Designing a minibinder against hydroxyisourate hydrolase

The binder covers a patch of strands and flanking loops on hydroxyisourate hydrolase from Burkholderiales, where leucine and proline side chains lie among histidines and other polar groups. The starting design is a helical minibinder of 65 residues. All structures and binding effects described here come from computation, and none is an experimental measurement.

Target sequence: MHDDHDPGFNAARRRFGLQSITLGGSALLAGNALAAGPATAPAPNQTAGPVQQGGLSPRLTMHALDTWHGTPAAGMRVDMYRVENGQPRLLQTVTLAANGRSEPPLLLGDAYRTGTYELVLHVDEYFAARKASLPQPLFLSKIPLRLRVTDASQRIHLPVLFGPWSYNYYRGS

Starting binder sequence: DKIEKAINIFRFMVEDGDSEEDAYYALLQYFIQEYSDDDDIAEVLEEFERLKKKFENIMKEIQQQ

Folding the sequences together gives this model.
């Protein structure tokens, strides 16, 4: 059970915490030891978001997975806005790394503040660069992701799954 | 095929440092996304349960590497 693995696969932070088990919907998938780690789910009225905020300073990160190709969304352009009084203001434009993650974090340190943000994923450019054979015009060209930082002491990670006709994002842990 | 893509997405997430919770949730969302418009959600969940052992074996494989 506690096998040592290739050092290069050192998501080991999670492996040492095999007991840090998925909660909510994912718990259905890991109804064995993986789901049994935290036997008691935190009270649902917590304002800080998902359980367990160890290991990383407050920050906003994302990880985009392309469900059409089954790969990370390497090289996708993402615009990040802060929204105040209903008006978006562009903070930065980033290109996702080869593993589909934002590197460095989208917000870190003093830049990570409470408020409303919106990410715009340029999936049209991404699928065009991959030469995906998709019907034209595209059903999804830009994907807007709206989120609120309600407690800047708590990090936010956003897994995003997207394809040509649907997407899902959620606050991870 | 869709199963291979689901396996790849799950593996990429875990290997790249996403929590196991996030990876299992993404797997569920992938199946809902890929099957939902034309399928009964109950049928989607049945297919997911059939594949559960495959994903459990993948987790063992990753942990043993």
């Amino acid at each position: 059970m506690h096998d040592d693995h290739d050092p290069g696969f050192n998501a080991a932070r999670r492996r040492f915490g095999l007991q840090s088990i998925t909660l909510g919907g994912s718990a259905l998938l890991a109804g064995n030891a993986l789901a049994a780690g935290p036997a008691t789910a935190p009270a649902p009225n917590q304002t800080a978001g998902p359980v367990q905020q160890g290991g990383l300073s407050p920050r906003l990160t994302m990880h985009a997975l392309d469900t059409w190709h089954g790969t990370p969304a390497a090289g996708m352009r993402v615009d990040m806005y802060r929204v105040e009084n209903g008006q978006p203001r562009l903070l930065q434009t980033v290109t996702l790394a080869a593993n589909g993650r934002s590197e460095p974090p989208l917000l870190l340190g003093d830049a990570y503040r409470t408020g409303t943000y919106e990410l715009v994923l340029h999936v049209d450019e991404y699928f065009a660069a991959r030469k995906a054979s998709l019907p034209q015009p595209l059903f999804l060209s830009k994907i807007p992701l709206r989120l609120r930082v309600t407690d800047a002491s708590q990090r936010i990670h956003l897994p995003v799954l997207f394809g040509p006709w649907s997407y899902n994002y959620y606050r991870g842990s | 095929d869709k199963i291979e893509k689901a396996i790849n997405i799950f593996r990429f997430m875990v290997e790249d440092g996403d929590s196991e919770e996030d990876a299992y949730y993404a797997l569920l969302q992938y199946f809902i996304q890929e099957y939902s418009d034309d399928d009964d959600i109950a049928e989607v969940l049945e297919e997911f349960e059939r594949l559960k052992k495959k994903f459990e074996n993948i987790m063992k494989e990753i942990q043993q590497q």

Each variant is made from, and compared with, the best design so far, called the parent sequence. Substitutions always refer to the binder.

Variant 1. E15L/G17F/Q29G/Q65K changes one interface residue, Q29 in helix 2, which hydrogen-bonds to target N168. The variant is predicted to bind worse, and it cannot be placed reliably on the target. Glycine removes the amide and may loosen the helix, but any of the substitutions could contribute.

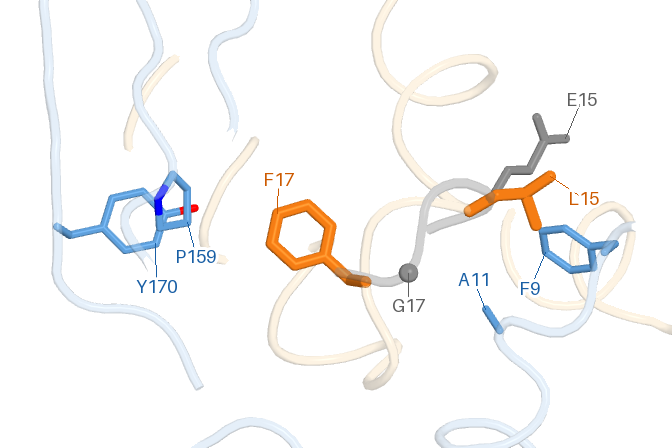
G17F and E15L are overlaid on the parent pose near target P159 and Y170, with old side chains gray, new ones orange and target residues blue. Here and below, any dashes link polar atoms that lie close in one sampled model; some don't hold up in repeat predictions, and the text doesn't count them.

Variant 2. In E15S/D22G/Q63R/Q65M, only D22 in helix 2 starts with steady contacts, reaching target P159, Y170, G172 and S173. Predicted binding is worse, with no dependable bound arrangement. Losing the aspartate side chain is a plausible cause, though it is not tested alone here.

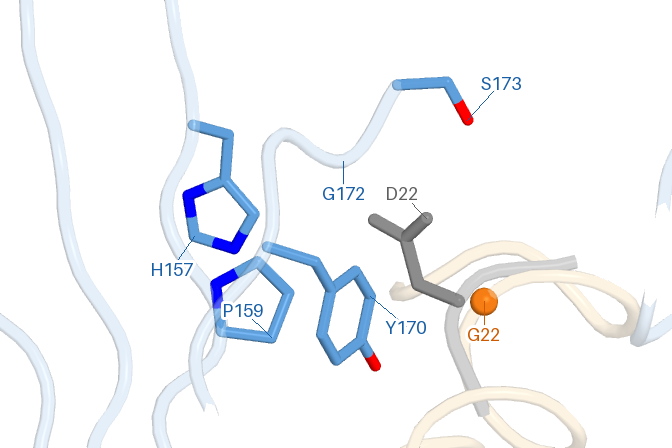
D22G is overlaid on the parent pose beside target P159, Y170, G172 and S173.

Variant 3. Q29L/Y30N replaces helix 2 neighbors that hydrogen-bond to target N168 and rest against target T67, respectively. The pair is predicted to bind better and becomes the parent sequence. The binder adopts a different pose, in which L29 has no steady partner and N30 only grazes target T67, L161 and N168. These sparse contacts do not explain the gain, which may come from the repositioning.

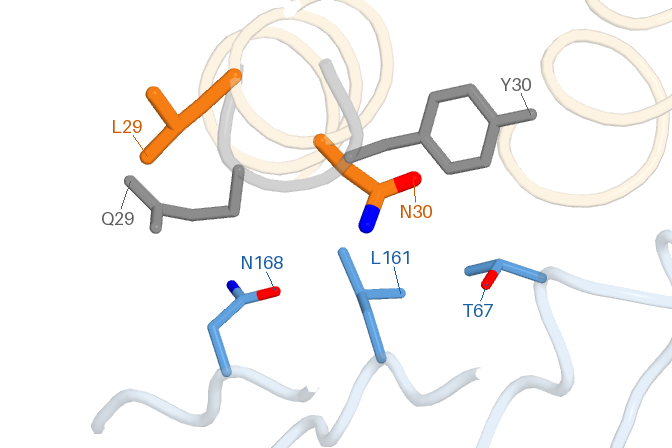
Y30N and Q29L appear with target T67, L161 and N168.

Variant 4. F12I exchanges a helix 1 ring lying against target T71 and P72 for a branched side chain. The model predicts worse binding. I12 keeps both partners, but the binder shifts, parting its K5 from target H69 and G70 and its I9 from target T67. Branching close to the backbone may make the helix sit less well.

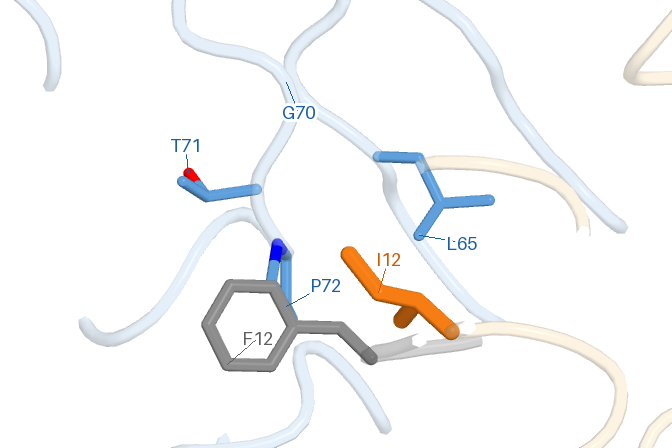
F12I is shown beside target L65, G70, T71 and P72.

Variant 5. D18Q alters a loop aspartate that hydrogen-bonds to target H63 and H157 and forms a salt bridge with target R101. This variant is predicted to bind better and is carried forward. In a shifted pose, Q18 lies against target P159 and G172 and hydrogen-bonds to target Y170 and the S173 backbone. Binder D16 now serves the histidines and arginine, so the longer, neutral side chain probably adds an anchor while the old site stays occupied.

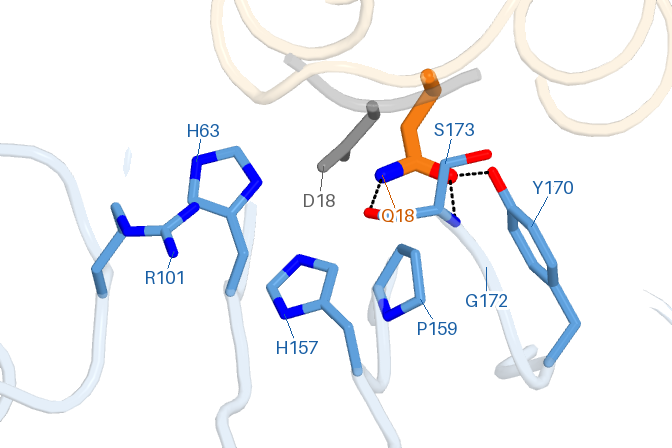
D18Q appears among target H63, R101, H157, P159, Y170 and S173.

Variant 6. I9K/Q18E/E21Y/N30L changes I9, which contacts target L65, T67, G70 and L161, along with the Q18 anchor, the unengaged E21, and N30, now hydrogen-bonded to target T67. Binding is predicted to be far worse, and no reliable pose emerges. Putting charges beside the target's leucines and at the glutamine anchor could both be costly.

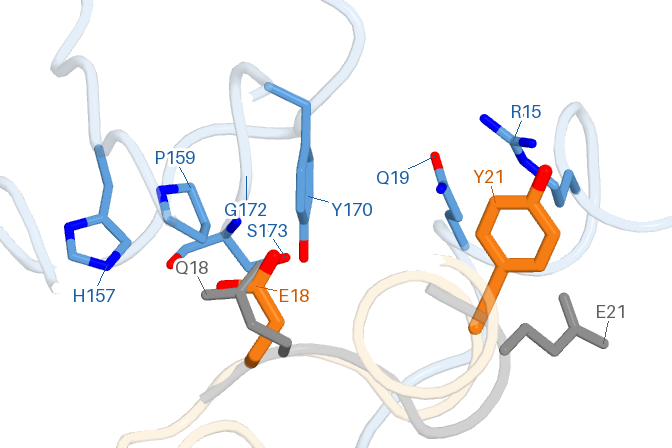
Q18E and E21Y are overlaid on the parent pose near target R15, P159, Y170 and S173.

Variant 7. K5E/D16N/E21F/E34I replaces K5, which meets target W68, H69 and G70, and D16, the partner of target H63, H157 and R101. Binder E21 is free, and E34 just brushes target T67. The combination is predicted to bind far worse, and its placement is uncertain. Reversing the lysine's charge and neutralizing the salt-bridging aspartate are likely liabilities, but their effects cannot be separated from the rest.

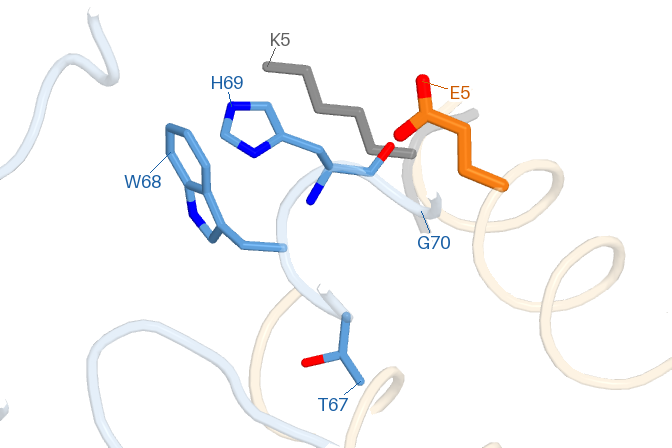
K5E is shown with target T67, W68, H69 and G70.

Variant 8. K5I/D22Y swaps out the lysine that hydrogen-bonds to the target W68 backbone and the aspartate resting on target Y170. The prediction is for worse binding. I5 still touches target H69 and G70 but loses W68, while Y22 stays against target Y170. An isoleucine side chain cannot donate a hydrogen bond, which may account for part of the decline.

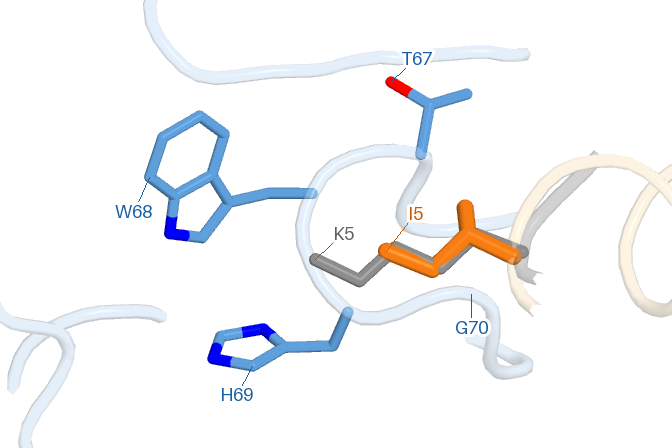
K5I appears beside target W68, H69 and G70.

Variant 9. S19P puts proline at a loop position with no steady target contact. It is predicted to bind worse. P19 lightly meets target S173, and as the pose shifts, binder Q18 loses its hydrogen bond to target Y170 and helix 2 loses packing against target N168 and T67. Proline's restricted backbone may misalign the neighboring glutamine.

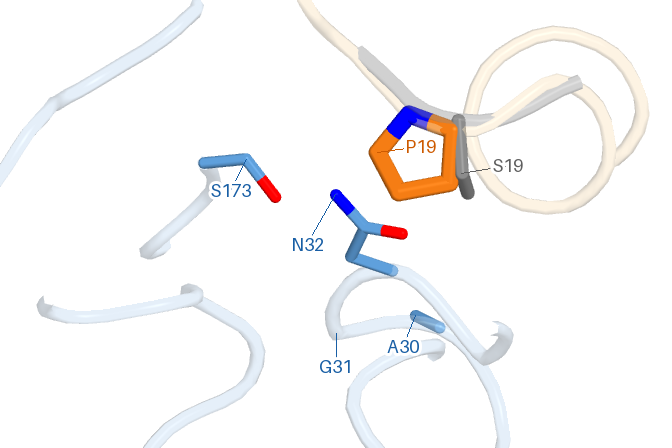
S19P is shown near target N32 and S173, with the parent overlaid on the new pose.

Variant 10. K5G/M13N/Q18R/A26L alters the K5 and Q18 anchors, M13, which lies against target L161 and Y170, and A26, which skims those residues and target N168. Modelled binding is far worse, leaving no trustworthy pose to inspect. Disturbing hydrogen bonds and hydrophobic packing together probably removes too much of the interface.

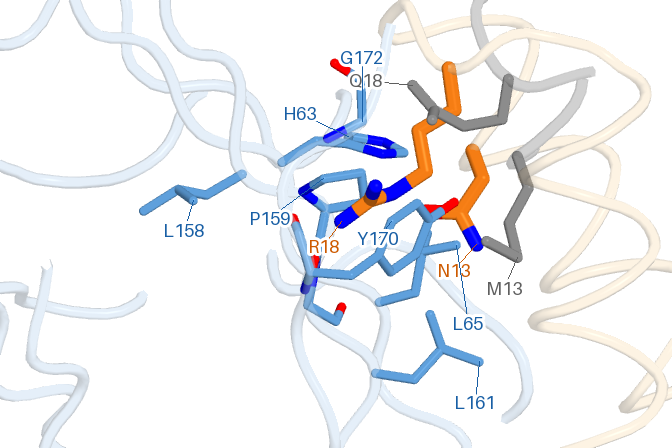
Q18R and M13N are overlaid on the parent pose near target L65, P159, L161 and Y170.

Variant 11. E34S shortens a helix 2 glutamate that makes only glancing contact with target T67. The variant is predicted to bind far worse. S34 has no steady partner, and helix 1 shifts: I9 leaves target L161 and F12 leaves target L65 and T71, although other contacts form. The old contact hardly explains so large an effect; glutamate may help through helix stability or overall charge.

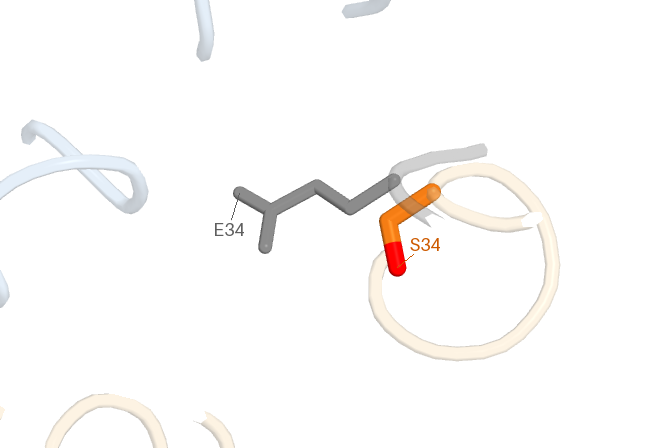
E34S is shown with the parent overlaid on the new pose and no target residue close enough to draw.

Variant 12. D1S/F12L/Y35T changes two loop residues without steady contacts, plus F12, which now rests on target L65, T71 and P72. Better binding is predicted, and all three substitutions enter the parent sequence. L12 keeps the same partners, though binder I9 loses target L161. An aromatic ring seems unnecessary here, but the contacts do not reveal which substitution helps.

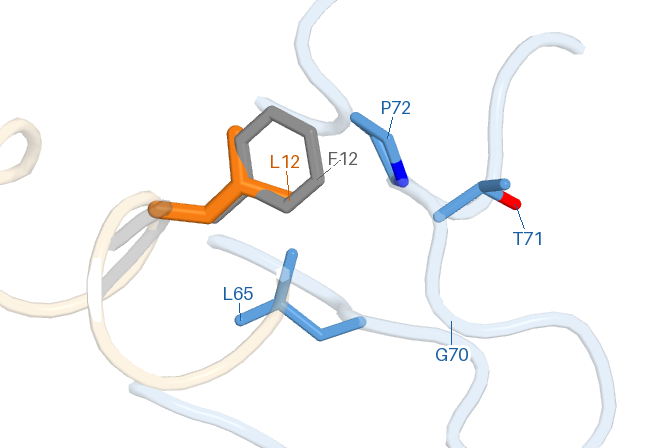
F12L appears with target L65, G70, T71 and P72.

Variant 13. D16W/N30Q replaces the aspartate engaging target H63, H157 and R101 and the asparagine bonded to target T67. This pair is predicted to bind worse. W16 lies against target H63, N99 and R101 without the former hydrogen bonds or salt bridge, while Q30 gains hydrogen bonds to target S166 and N168. The added contacts apparently fail to repay the loss of a well-matched charged group.

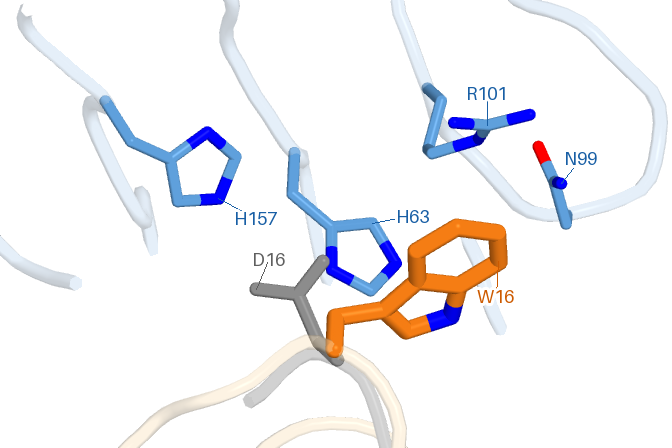
D16W is shown among target H63, N99, R101 and H157.

Variant 14. I9Q places an amide where helix 1 meets target L65 and G70. Predicted binding is far worse, and the model finds no convincing placement. Since this substitution stands alone, it suggests that position 9 needs a nonpolar side chain, perhaps because an amide would give up water there without finding replacement hydrogen bonds.

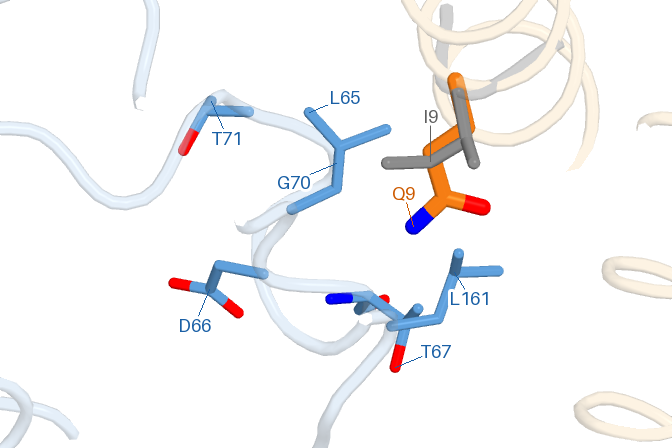
I9Q is overlaid on the parent pose near target L65, T67, G70 and L161.

Variant 15. I9M/L12H/Q33N/E34V changes the helix 1 pair covering target L65, G70, T71 and P72, together with Q33, against target S166, and E34, now hydrogen-bonded to target T67. The result is predicted to bind worse. M9 retains its partners and adds target T67, but H12 keeps only target P72, N33 disengages, and V34 merely brushes target S166. Thinner contact along both helices may be responsible.

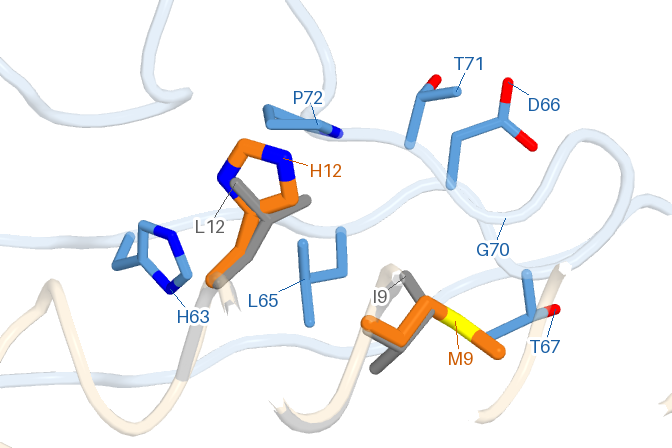
I9M and L12H appear near target L65, G70 and P72, with the parent overlaid on the new pose.

Variant 16. L12R substitutes arginine for the leucine touching target L65, T71 and P72. It is predicted to bind far worse, with no reliable pose. A long, positive side chain probably suits this largely nonpolar spot poorly.

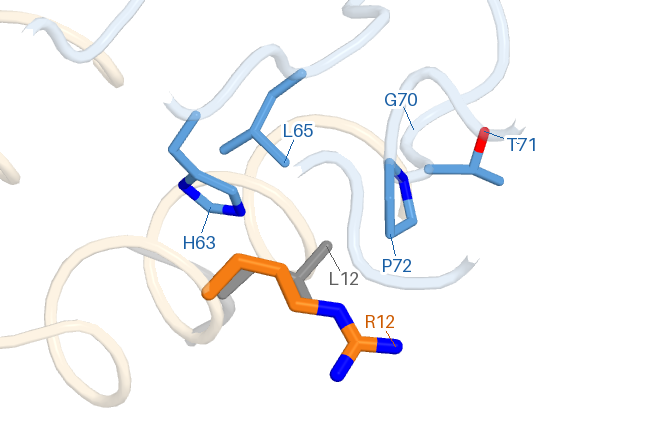
L12R is overlaid on the parent pose beside target H63, L65, T71 and P72.

Variant 17. I9V/L12A/E21Q/Y25D trims both helix 1 residues beside target L65 and changes two helix 2 residues that currently lack steady contacts. The variant is predicted to bind better and becomes the parent sequence. V9 keeps target L65 and G70, A12 only grazes the surface, and D25 meets target F16. With the shift in pose, binder M13 gains target L65 and binder A26 gains target L161. Smaller side chains may let the helices settle closer, though no single substitution can be credited.

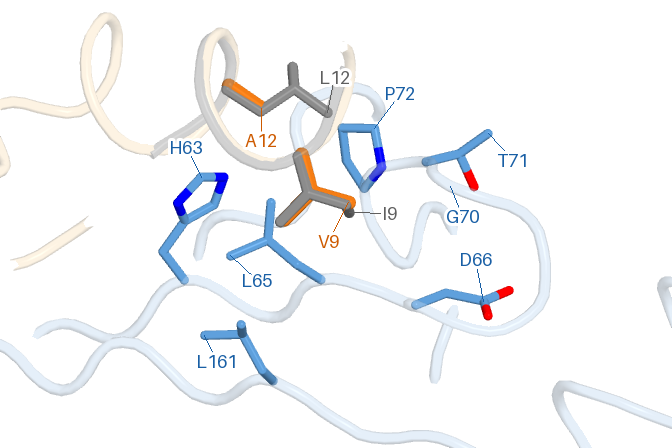
I9V and L12A appear near target L65, G70 and P72, with the parent overlaid on the new pose.

Variant 18. D22V makes the residue against target Y170 hydrophobic. The model predicts far worse binding. V22 still touches that tyrosine, but the binder moves, separating V9 from target L65, Q18 from target G172 and A26 from target L161. Aspartate often stabilizes the first turn of a helix, so its role may be to hold the local geometry.

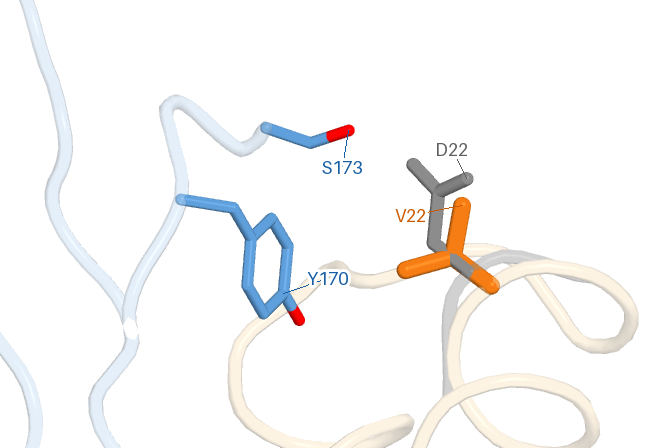
D22V is shown with target Y170 and S173.

Variant 19. S19V/D22N/L29I/Q33L changes the unengaged S19, D22 against target Y170, L29 against target N168, and Q33, which hydrogen-bonds to target N168 and the Y167 backbone. Binding is predicted to be far worse. N22 adds a hydrogen bond to the target R171 backbone, but V19 stays free, I29 and L33 make only faint contact, and binder M13 and Q18 lose their hold on target Y170. These losses probably outweigh the new bond.

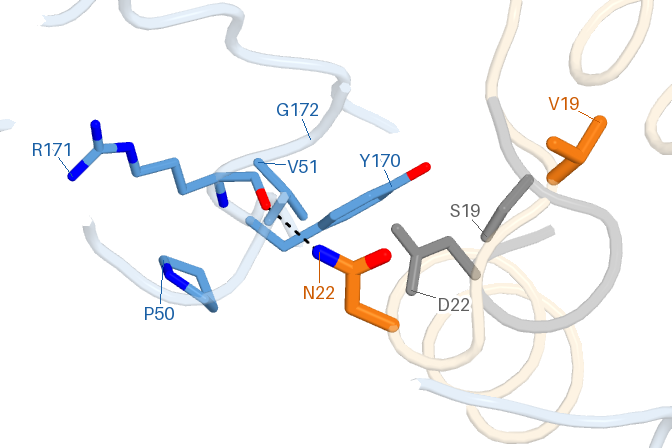
D22N and S19V appear near target V51, Y170 and R171, with the parent overlaid on the new pose.

The best design overall is variant 17, which carries D1S/I9V/F12A/D18Q/E21Q/Y25D/Q29L/Y30N/Y35T relative to the start. It is predicted to bind far better than the starting design, and its interface is modelled with confidence.

Final binder sequence: SKIEKAINVFRAMVEDGQSEQDAYDALLLNFIQETSDDDDIAEVLEEFERLKKKFENIMKEIQQQ

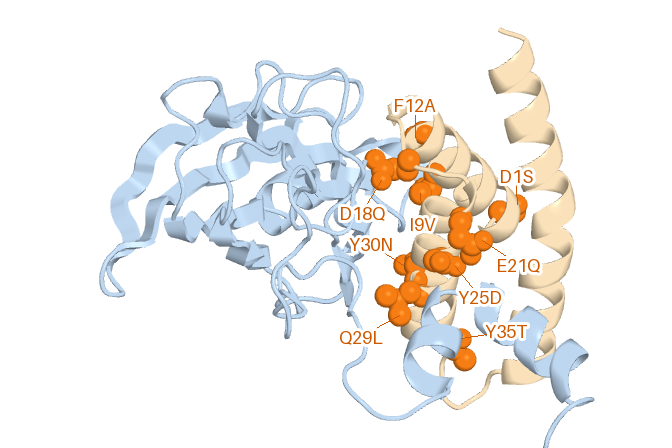
The final complex shows the target in pale blue and the binder in pale orange, with side chains that differ from the start as orange spheres.

The predictions favor a compact nonpolar center, with binder V9, M13, A26 and L27 covering target L65 and L161. Position 9 does well with valine or isoleucine, and position 12 accommodates alanine or leucine, although valine and both of those position 12 residues arrive alongside other substitutions.

Around that center, the predictions favor specific polar partners: binder K5 for the target W68 backbone, binder D16 for target H63, H157 and R101, and binder Q18 for target Y170 and S173. Of these, only the glutamine's benefit is isolated by a single substitution. On helix 2, N30, Q33 and E34 supply hydrogen bonds to target T67 and the target strand from S166 to N168.

In the binder, the predictions argue against a polar side chain at position 9, arginine or isoleucine at 12, and proline at 19. They also favor keeping the acidic D22 and E34, whose modest contacts understate how much replacing them can disturb the rest of the interface.